Student: What is the starting design, and how does it sit? The target is a Roadblock/LAMTOR2 domain-containing protein from Heterotrichida: MASTMAEIEETMKRLTEPDFILGYAIYSPDAIPIKYKKLEYKQVVQYGALISSLLLRAKTNIRNLDLKPPDTELQTIRIRTLRDTELIISHVNDNFMLVIQQCEGKNKPQADEGKAEEVKEA

The starting binder is a 65-residue minibinder: MTEEQKELLEELERMYPNFDEIGENYIKKEVAKGASEEDAKKKAKMMRIIMMLMIRHQRAIRDRN

Backbone model:
Amino acid sequence: MASTMAEIEETMKRLTEPDFILGYAIYSPDAIPIKYKKLEYKQVVQYGALISSLLLRAKTNIRNLDLKPPDTELQTIRIRTLRDTELIISHVNDNFMLVIQQCEGKNKPQADEGKAEEVKEA
Amino acid sequence: MTEEQKELLEELERMYPNFDEIGENYIKKEVAKGASEEDAKKKAKMMRIIMMLMIRHQRAIRDRN
Repeated sequence: MASTMAEIEETMKRLTEPDFILGYAIYSPDAIPIKYKKLEYKQVVQYGALISSLLLRAKTNIRNLDLKPPDTELQTIRIRTLRDTELIISHVNDNFMLVIQQCEGKNKPQADEGKAEEVKEA
Repeated sequence: MTEEQKELLEELERMYPNFDEIGENYIKKEVAKGASEEDAKKKAKMMRIIMMLMIRHQRAIRDRN
């Protein structure tokens, strides 16, 4: 079965379509937005500058921990803020992506009673 | 090249075994329509990077489960 570029783009759309994804942005190495959804352009530009700085610092700091390779190679940064918002920052070849995920706008954990049940029992 | 980058490339190859051919065909089609070959190549290269980023994100979500 032959795949086309349009089919690959459709797969990318489906991967980012879930409601719990509040928005995402993908950046060039110079922090110039390449692709983004569910965010305003002004936000995307501001986030690029901030996340680029954070990512650079994280890469440097991880290397300065003197861990053994490959533990010196940053893969992903996850930041959990209050109310279950999560920022996930990934990079490949100096390009980077920010995904903002939040359970708050989606039916906050009533659908995950198993996990809420564990928290209540603790 | 990191171990994680190898795994990302392998997963991309599993999803689209002919990914490079898709990119080459895209470039040929765009040039035939009058687009710059340089611009078409940049887009095909960027698509690979975006797919690798998305695979890495999907792994991050999966690892939480």

Tutor: All structures and outcomes here are computed, not measured. The binder's third helix lays Met47, Ile50, Leu53, Met54 and His57 across a largely hydrophobic face, formed by target Ile8, Met12 and Leu15 on a helix and Ile26, Val92 and Met97 on strands. The binder's first two helices add contacts around target Ile8, and its Lys43 forms a salt bridge with target Glu9. Each design edits the parent, meaning the best binder so far.

Student: What's the verdict on Ile22Trp with Ala60Gln?

Tutor: Unfavorable: weaker predicted binding. In the parent, Ile22 on the second helix packs against target Ser3, Thr4 and Ile8, while the backbone of Ala60 hydrogen-bonds to target Arg78. Both replacements are larger and may crowd the interface, but the variant has no reliable pose to inspect.

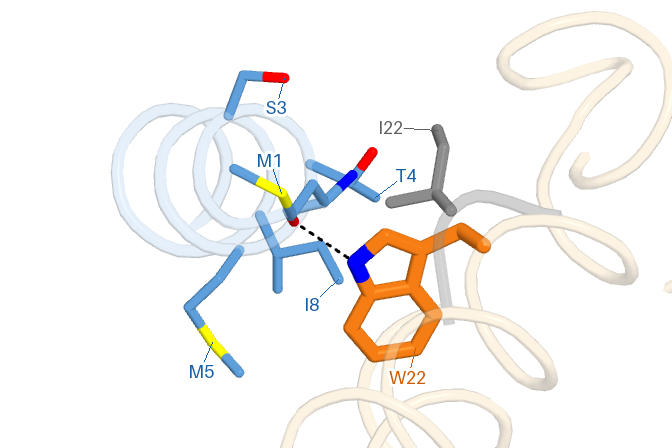
Ile22Trp near target Ser3, Thr4 and Ile8, with the old side chain gray, the new one orange and target residues blue. Throughout, dashed lines are the polar contacts of just the one model drawn; the description keeps to bonds found in a majority of the models.

Student: If the parent acquires Met47Asn and Ile61Tyr, which way does binding move?

Tutor: Downward, the prediction says. Met47 covers target Met5, Ile8 and Met12, whereas Ile61 only grazes target Arg78 and Gln101. A short, polar asparagine may cover that patch poorly, though with the placement again uncertain, neither edit can be singled out.

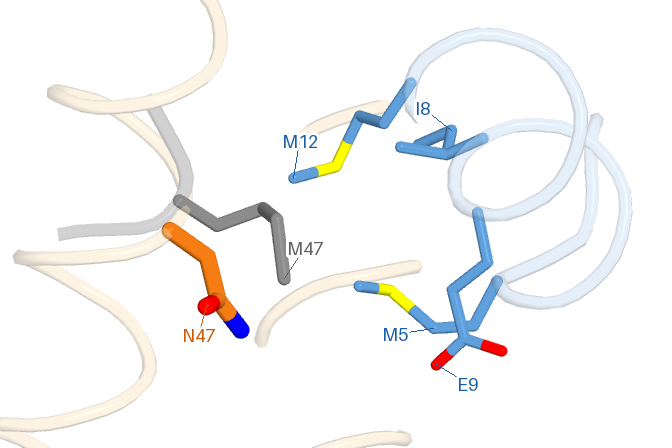
Met47Asn beside target Met5, Ile8, Glu9 and Met12.

Student: After Tyr16Phe and Met54Phe, how does the binder compare with the parent?

Tutor: It is predicted to bind better. Phe16, on the first helix, gives up a hydrogen bond to target Thr11 but still packs against Ile8 and Thr11, adding Glu7. Phe54 trades target Leu15 for Ile26. Nonpolar rings plausibly suit these surroundings, and both edits carry forward.

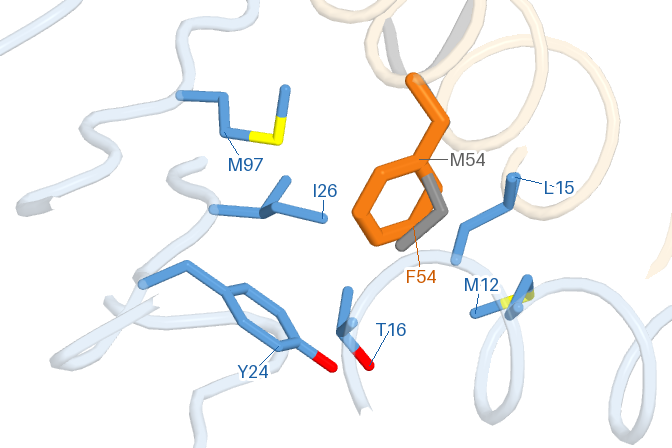
Met54Phe among target Met12, Leu15, Tyr24, Ile26 and Met97.

Student: Is the Glu4Pro, Met52Tyr variant a stronger or weaker candidate?

Tutor: Neither; it is modelled as equivalent. Glu4 rests against target Gln75, while Pro4 merely brushes Glu73. Tyr52 meets target Val92 just as methionine does. The binder's Lys43 loses its salt bridge with no evident net cost. The parent stays.

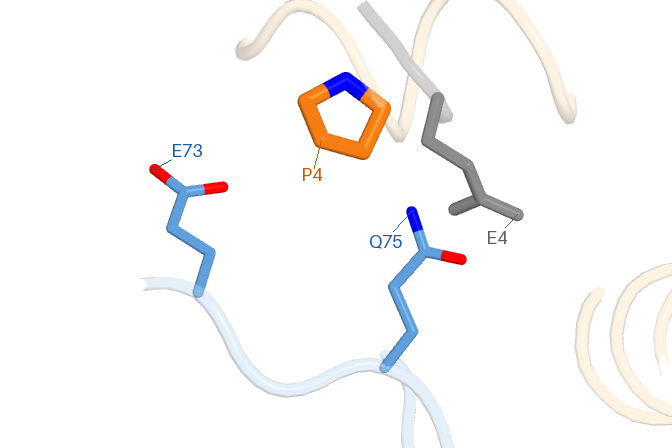
Glu4Pro near target Glu73 and Gln75.

Student: Is Glu4Thr with Ile61Leu a gain or a loss?

Tutor: A wash, by prediction. Thr4 exchanges contact with target Gln75 for a hydrogen bond to Glu73, and Leu61 skims target Ile88 and Gln101 as isoleucine does. Both positions seem peripheral in this parent, which is retained.

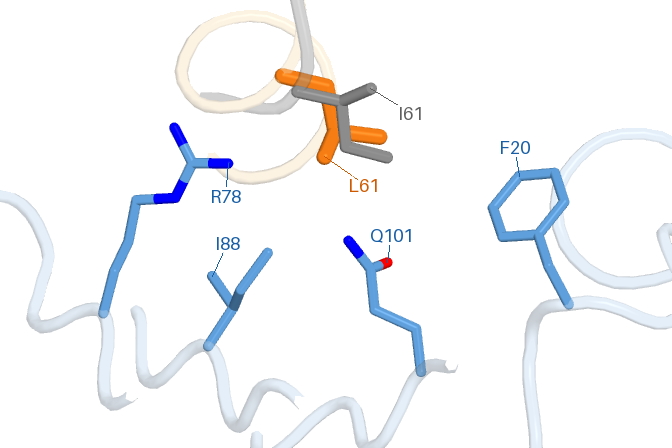
Ile61Leu near target Phe20, Arg78, Ile88 and Gln101.

Student: What's the verdict on Phe54Met with His57Trp?

Tutor: Favorable: stronger predicted binding. Trp57 keeps histidine's contacts with target Ile88, Met97 and Val99 and its hydrogen bond to Gln101, and also reaches Leu15, Thr16 and Ile21. The larger ring thus bridges the target's helix and strands. Met54 gives up target Tyr24 and Ile26 but regains Leu15, and its flexibility may accommodate the tryptophan. This pair enters the parent.

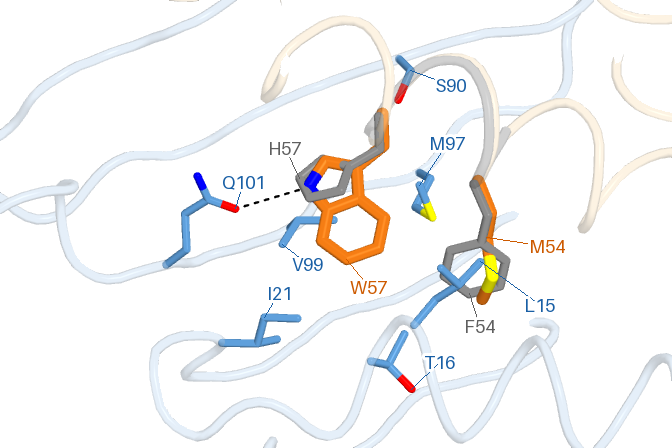
His57Trp and Phe54Met by target Leu15, Thr16, Ile21, Met97, Val99 and Gln101.

Student: With Ile22Val and Ala60Val, which way would binding go?

Tutor: Down, in the model. The shorter Val22 keeps target Ser3 and Thr4 but loses Ile8. Val60 packs against target Thr76, Arg78 and Ile88, without the backbone hydrogen bond to Arg78. Either loss might outweigh the added packing.

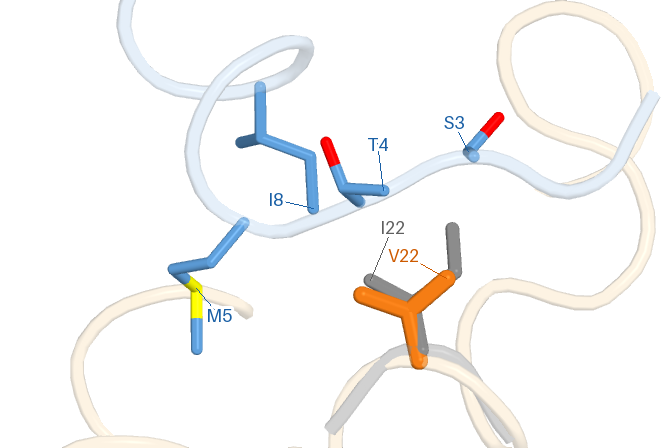
Ile22Val beside target Ser3, Thr4, Met5 and Ile8.

Student: Following Met47His and Arg56Ala, how does binding compare?

Tutor: It is expected to beat the parent's. His47 leaves target Ile8 and Met12, stays against Met5 and Glu9, and gains a hydrogen bond to Glu9. That may suit a spot where hydrophobic surface meets a charge. Ala56 surrenders arginine's packing on target Gln75 and its hydrogen bond to the His91 backbone, and hardly reaches Ser90, so contacts suggest no benefit there. The binder's Ile22 also picks up target Met5. Both edits are kept.

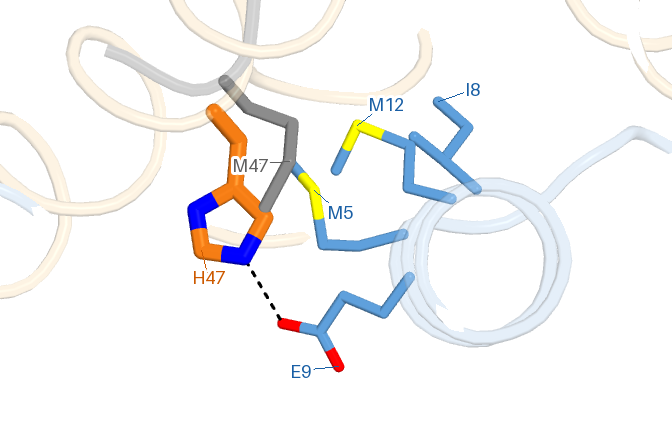
Met47His beside target Met5, Ile8, Glu9 and Met12.

Student: Would Met15Leu with His47Met make a stronger or weaker candidate?

Tutor: Much weaker, as predicted. Met15, on the first helix, lies against target Ser3, Ile8 and Thr11, but the shorter, branched leucine holds no lasting contact. Met47 recovers target Ile8 and Met12 while forfeiting the hydrogen bond to Glu9. Both losses could matter.

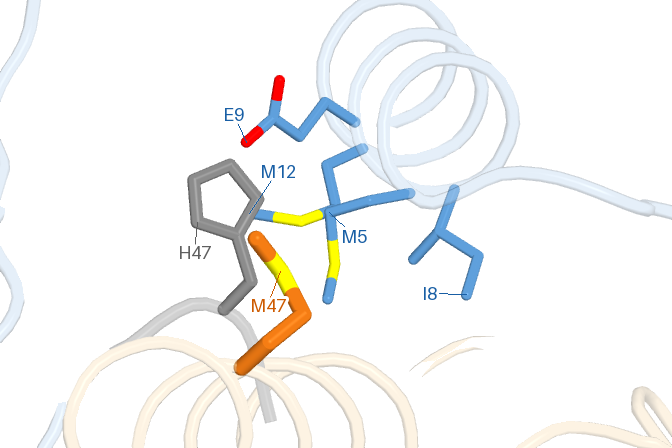
His47Met beside target Met5, Ile8, Glu9 and Met12.

Student: Are Ala56Arg and Ile61Leu together a gain or a loss?

Tutor: A predicted loss. Arg56 restores its packing on target Gln75 and Ser90 and its hydrogen bond to His91. Leu61 moves from target Ile88 to Phe20, and the binder's Ile22 and Arg64 each drop a contact. Confining a long, charged side chain may cost more than its hydrogen bond repays, although the leucine could also be responsible.

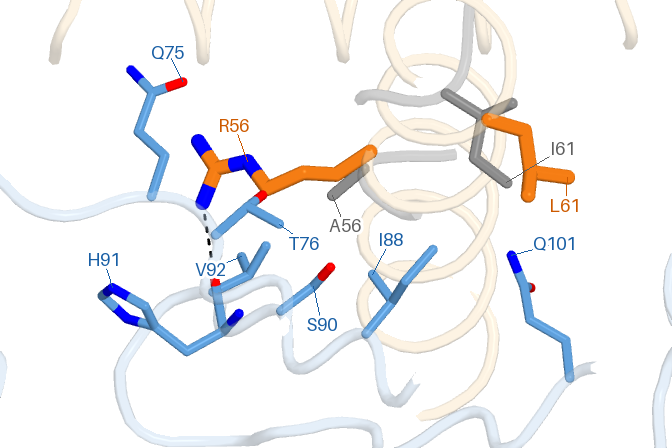
Ala56Arg and Ile61Leu near target Gln75, Ile88, Ser90 and His91.

Student: What's the verdict on Met54Phe with Ala56Arg?

Tutor: Very unfavorable: far weaker predicted binding. Phe54 adds target Tyr24 and Ile26, and Arg56 again reaches target Gln75 and His91, though His47 no longer packs on target Glu9. Those contacts hardly explain so large a drop. Phe54 belonged to an improvement when its neighbor was His57, so perhaps it fits less well beside Trp57.

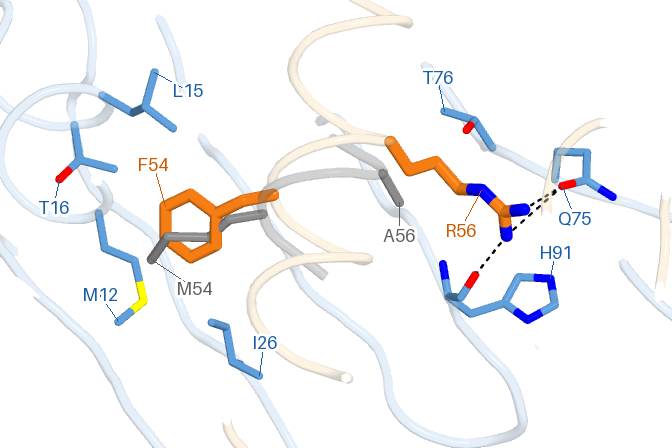
Met54Phe and Ala56Arg with target Met12, Leu15, Ile26, Gln75 and His91.

Student: If the parent takes Met15Leu and Phe19Tyr, where does binding move?

Tutor: Sharply downward, the model suggests. Leu15 again lets go of target Ser3, Ile8 and Thr11. Tyr19, on the second helix, keeps target Ile8 but loses Met5, perhaps because its hydroxyl is awkward on a nonpolar patch. The binder's Ile50 and Met54 shed contacts too. Both designs with Leu15 fare badly, which hints that methionine's reach matters.

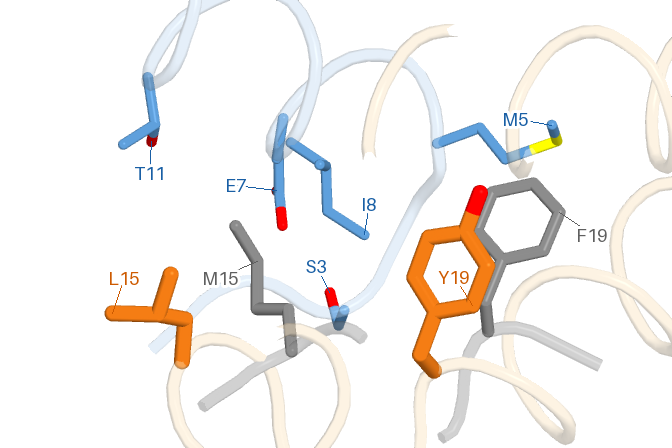
Phe19Tyr and Met15Leu near target Ser3, Met5, Ile8 and Thr11.

Student: After His47Met and Met54Phe, how does the binder compare?

Tutor: It is computed to bind worse than the parent. Met47 exchanges target Glu9 for Ile8 and Met12, Phe54 adds target Tyr24 and Ile26, and the binder's Ile50 slips off target Met12. The extra hydrophobic contact apparently fails to offset the lost hydrogen bond or possible crowding.

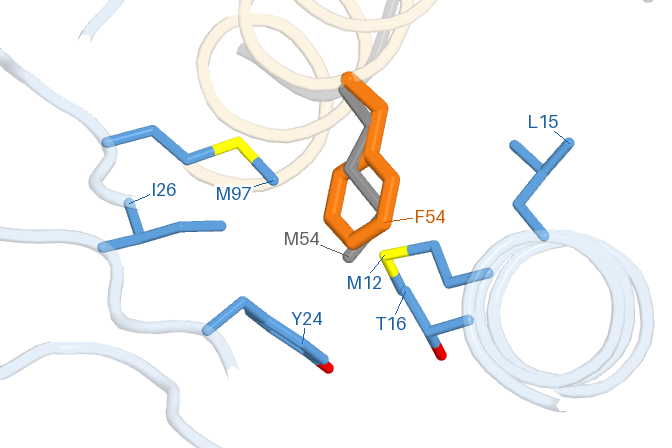
Met54Phe among target Met12, Leu15, Tyr24, Ile26 and Met97.

Student: Is the Tyr26Arg, Leu53Gly variant stronger or weaker?

Tutor: Far weaker, according to the prediction. Arg26 still touches target Met5, as tyrosine does. Leu53 sits against target His91, Val92, Asn95, Phe96 and Met97, whereas glycine scarcely meets Val92 and Met97, and the whole binder shifts. Glycine removes a side chain and tends to destabilize helices, making it the likelier cause.

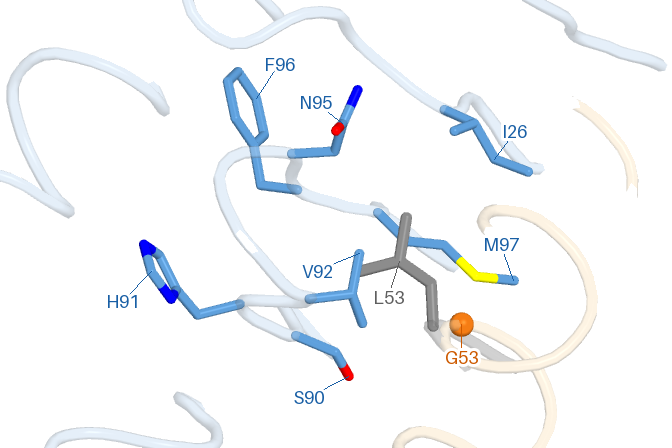
Leu53Gly by target His91, Val92, Asn95, Phe96 and Met97.

Student: Is Phe19Arg with Lys43Gln a gain or a loss?

Tutor: A large predicted loss. Phe19 covers target Met5 and Ile8, and Lys43 pairs with target Glu9; neither replacement keeps a stable contact. An earlier design lost that salt bridge and held level, so putting a charge at the hydrophobic patch seems the bigger problem.

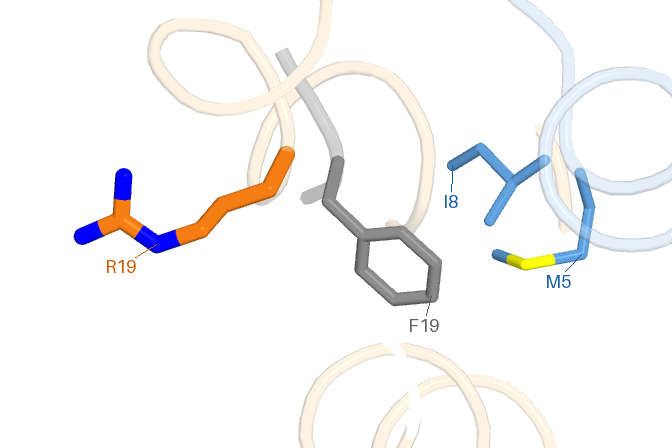
Phe19Arg beside target Met5 and Ile8.

Student: What's the verdict on His47Met with Trp57Ala?

Tutor: Strongly unfavorable for predicted binding. Ala57 retains only target Met97 from tryptophan's broad footprint and loses the hydrogen bond to Gln101, while Met47 loses the one to target Glu9. The binder's Ala60 and Ile61 find new contacts, but these probably cannot replace the ring.

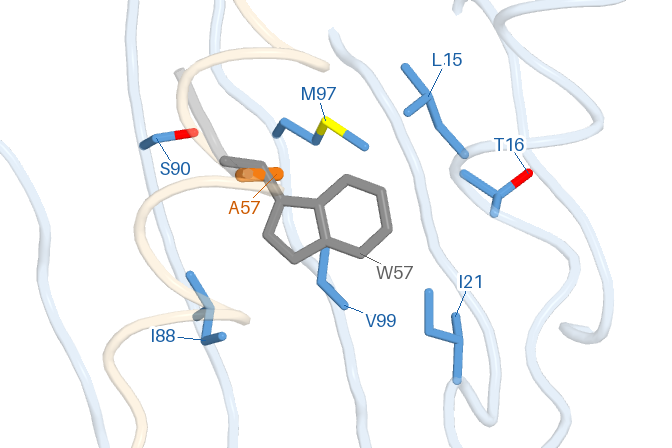
Trp57Ala among target Leu15, Thr16, Ile21, Ile88, Met97 and Val99.

Student: With Met54Asp and Trp57Leu, which way does binding move?

Tutor: Steeply down, as modelled, and no dependable pose emerges. The parent's Met54 lies among target Met12, Leu15, Thr16 and Met97, where burying a negative charge should be costly. Leucine at 57 is smaller than tryptophan and cannot make its side-chain hydrogen bond to target Gln101.

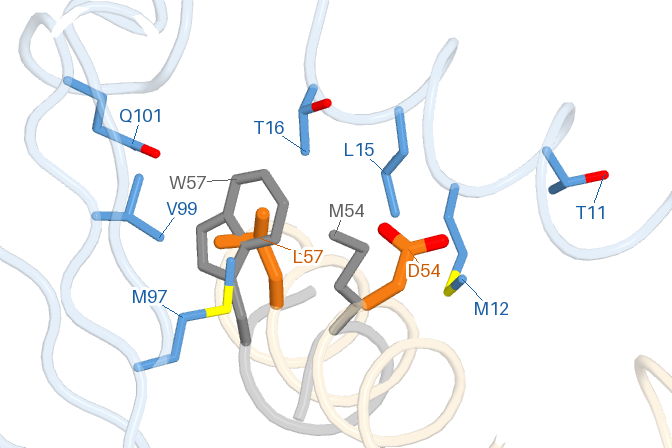
Trp57Leu and Met54Asp, overlaid on the earlier design's pose, near target Met12, Leu15, Met97 and Gln101.

Student: Which design is best overall?

Tutor: The one carrying Tyr16Phe, Met47His, Arg56Ala and His57Trp, with Met54 restored. It has a confidently modelled interface and is predicted to bind far better than the start. Its sequence is: MTEEQKELLEELERMFPNFDEIGENYIKKEVAKGASEEDAKKKAKMHRIIMMLMIAWQRAIRDRN

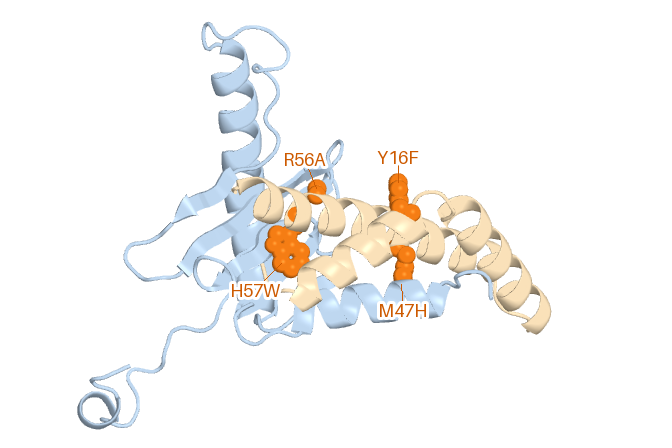
The final complex, with the target pale blue, the binder pale orange and side chains that differ from the start as orange spheres.

Student: So what does this target want from a binder?

Tutor: The predictions favor a hydrophobic core on the binder's third helix: leucine at 53 against the strands, tryptophan at 57 spanning target Leu15 to Val99, and flexible methionine at 54 beside it. They favor histidine at 47, hydrogen-bonded to target Glu9, and a small residue at 56. Around target Ile8, they favor the binder's nonpolar Met15, Phe19 and Ile22. Positions 4 and 52 appear tolerant.

They disfavor shrinking 53 or 57, placing charges at 19 or 54, and shortening 15 or 22. Phe54 beside Trp57 and Arg56 also appear in poorer designs despite making more contacts. Since every edit comes paired with another, these preferences for individual positions remain inferences.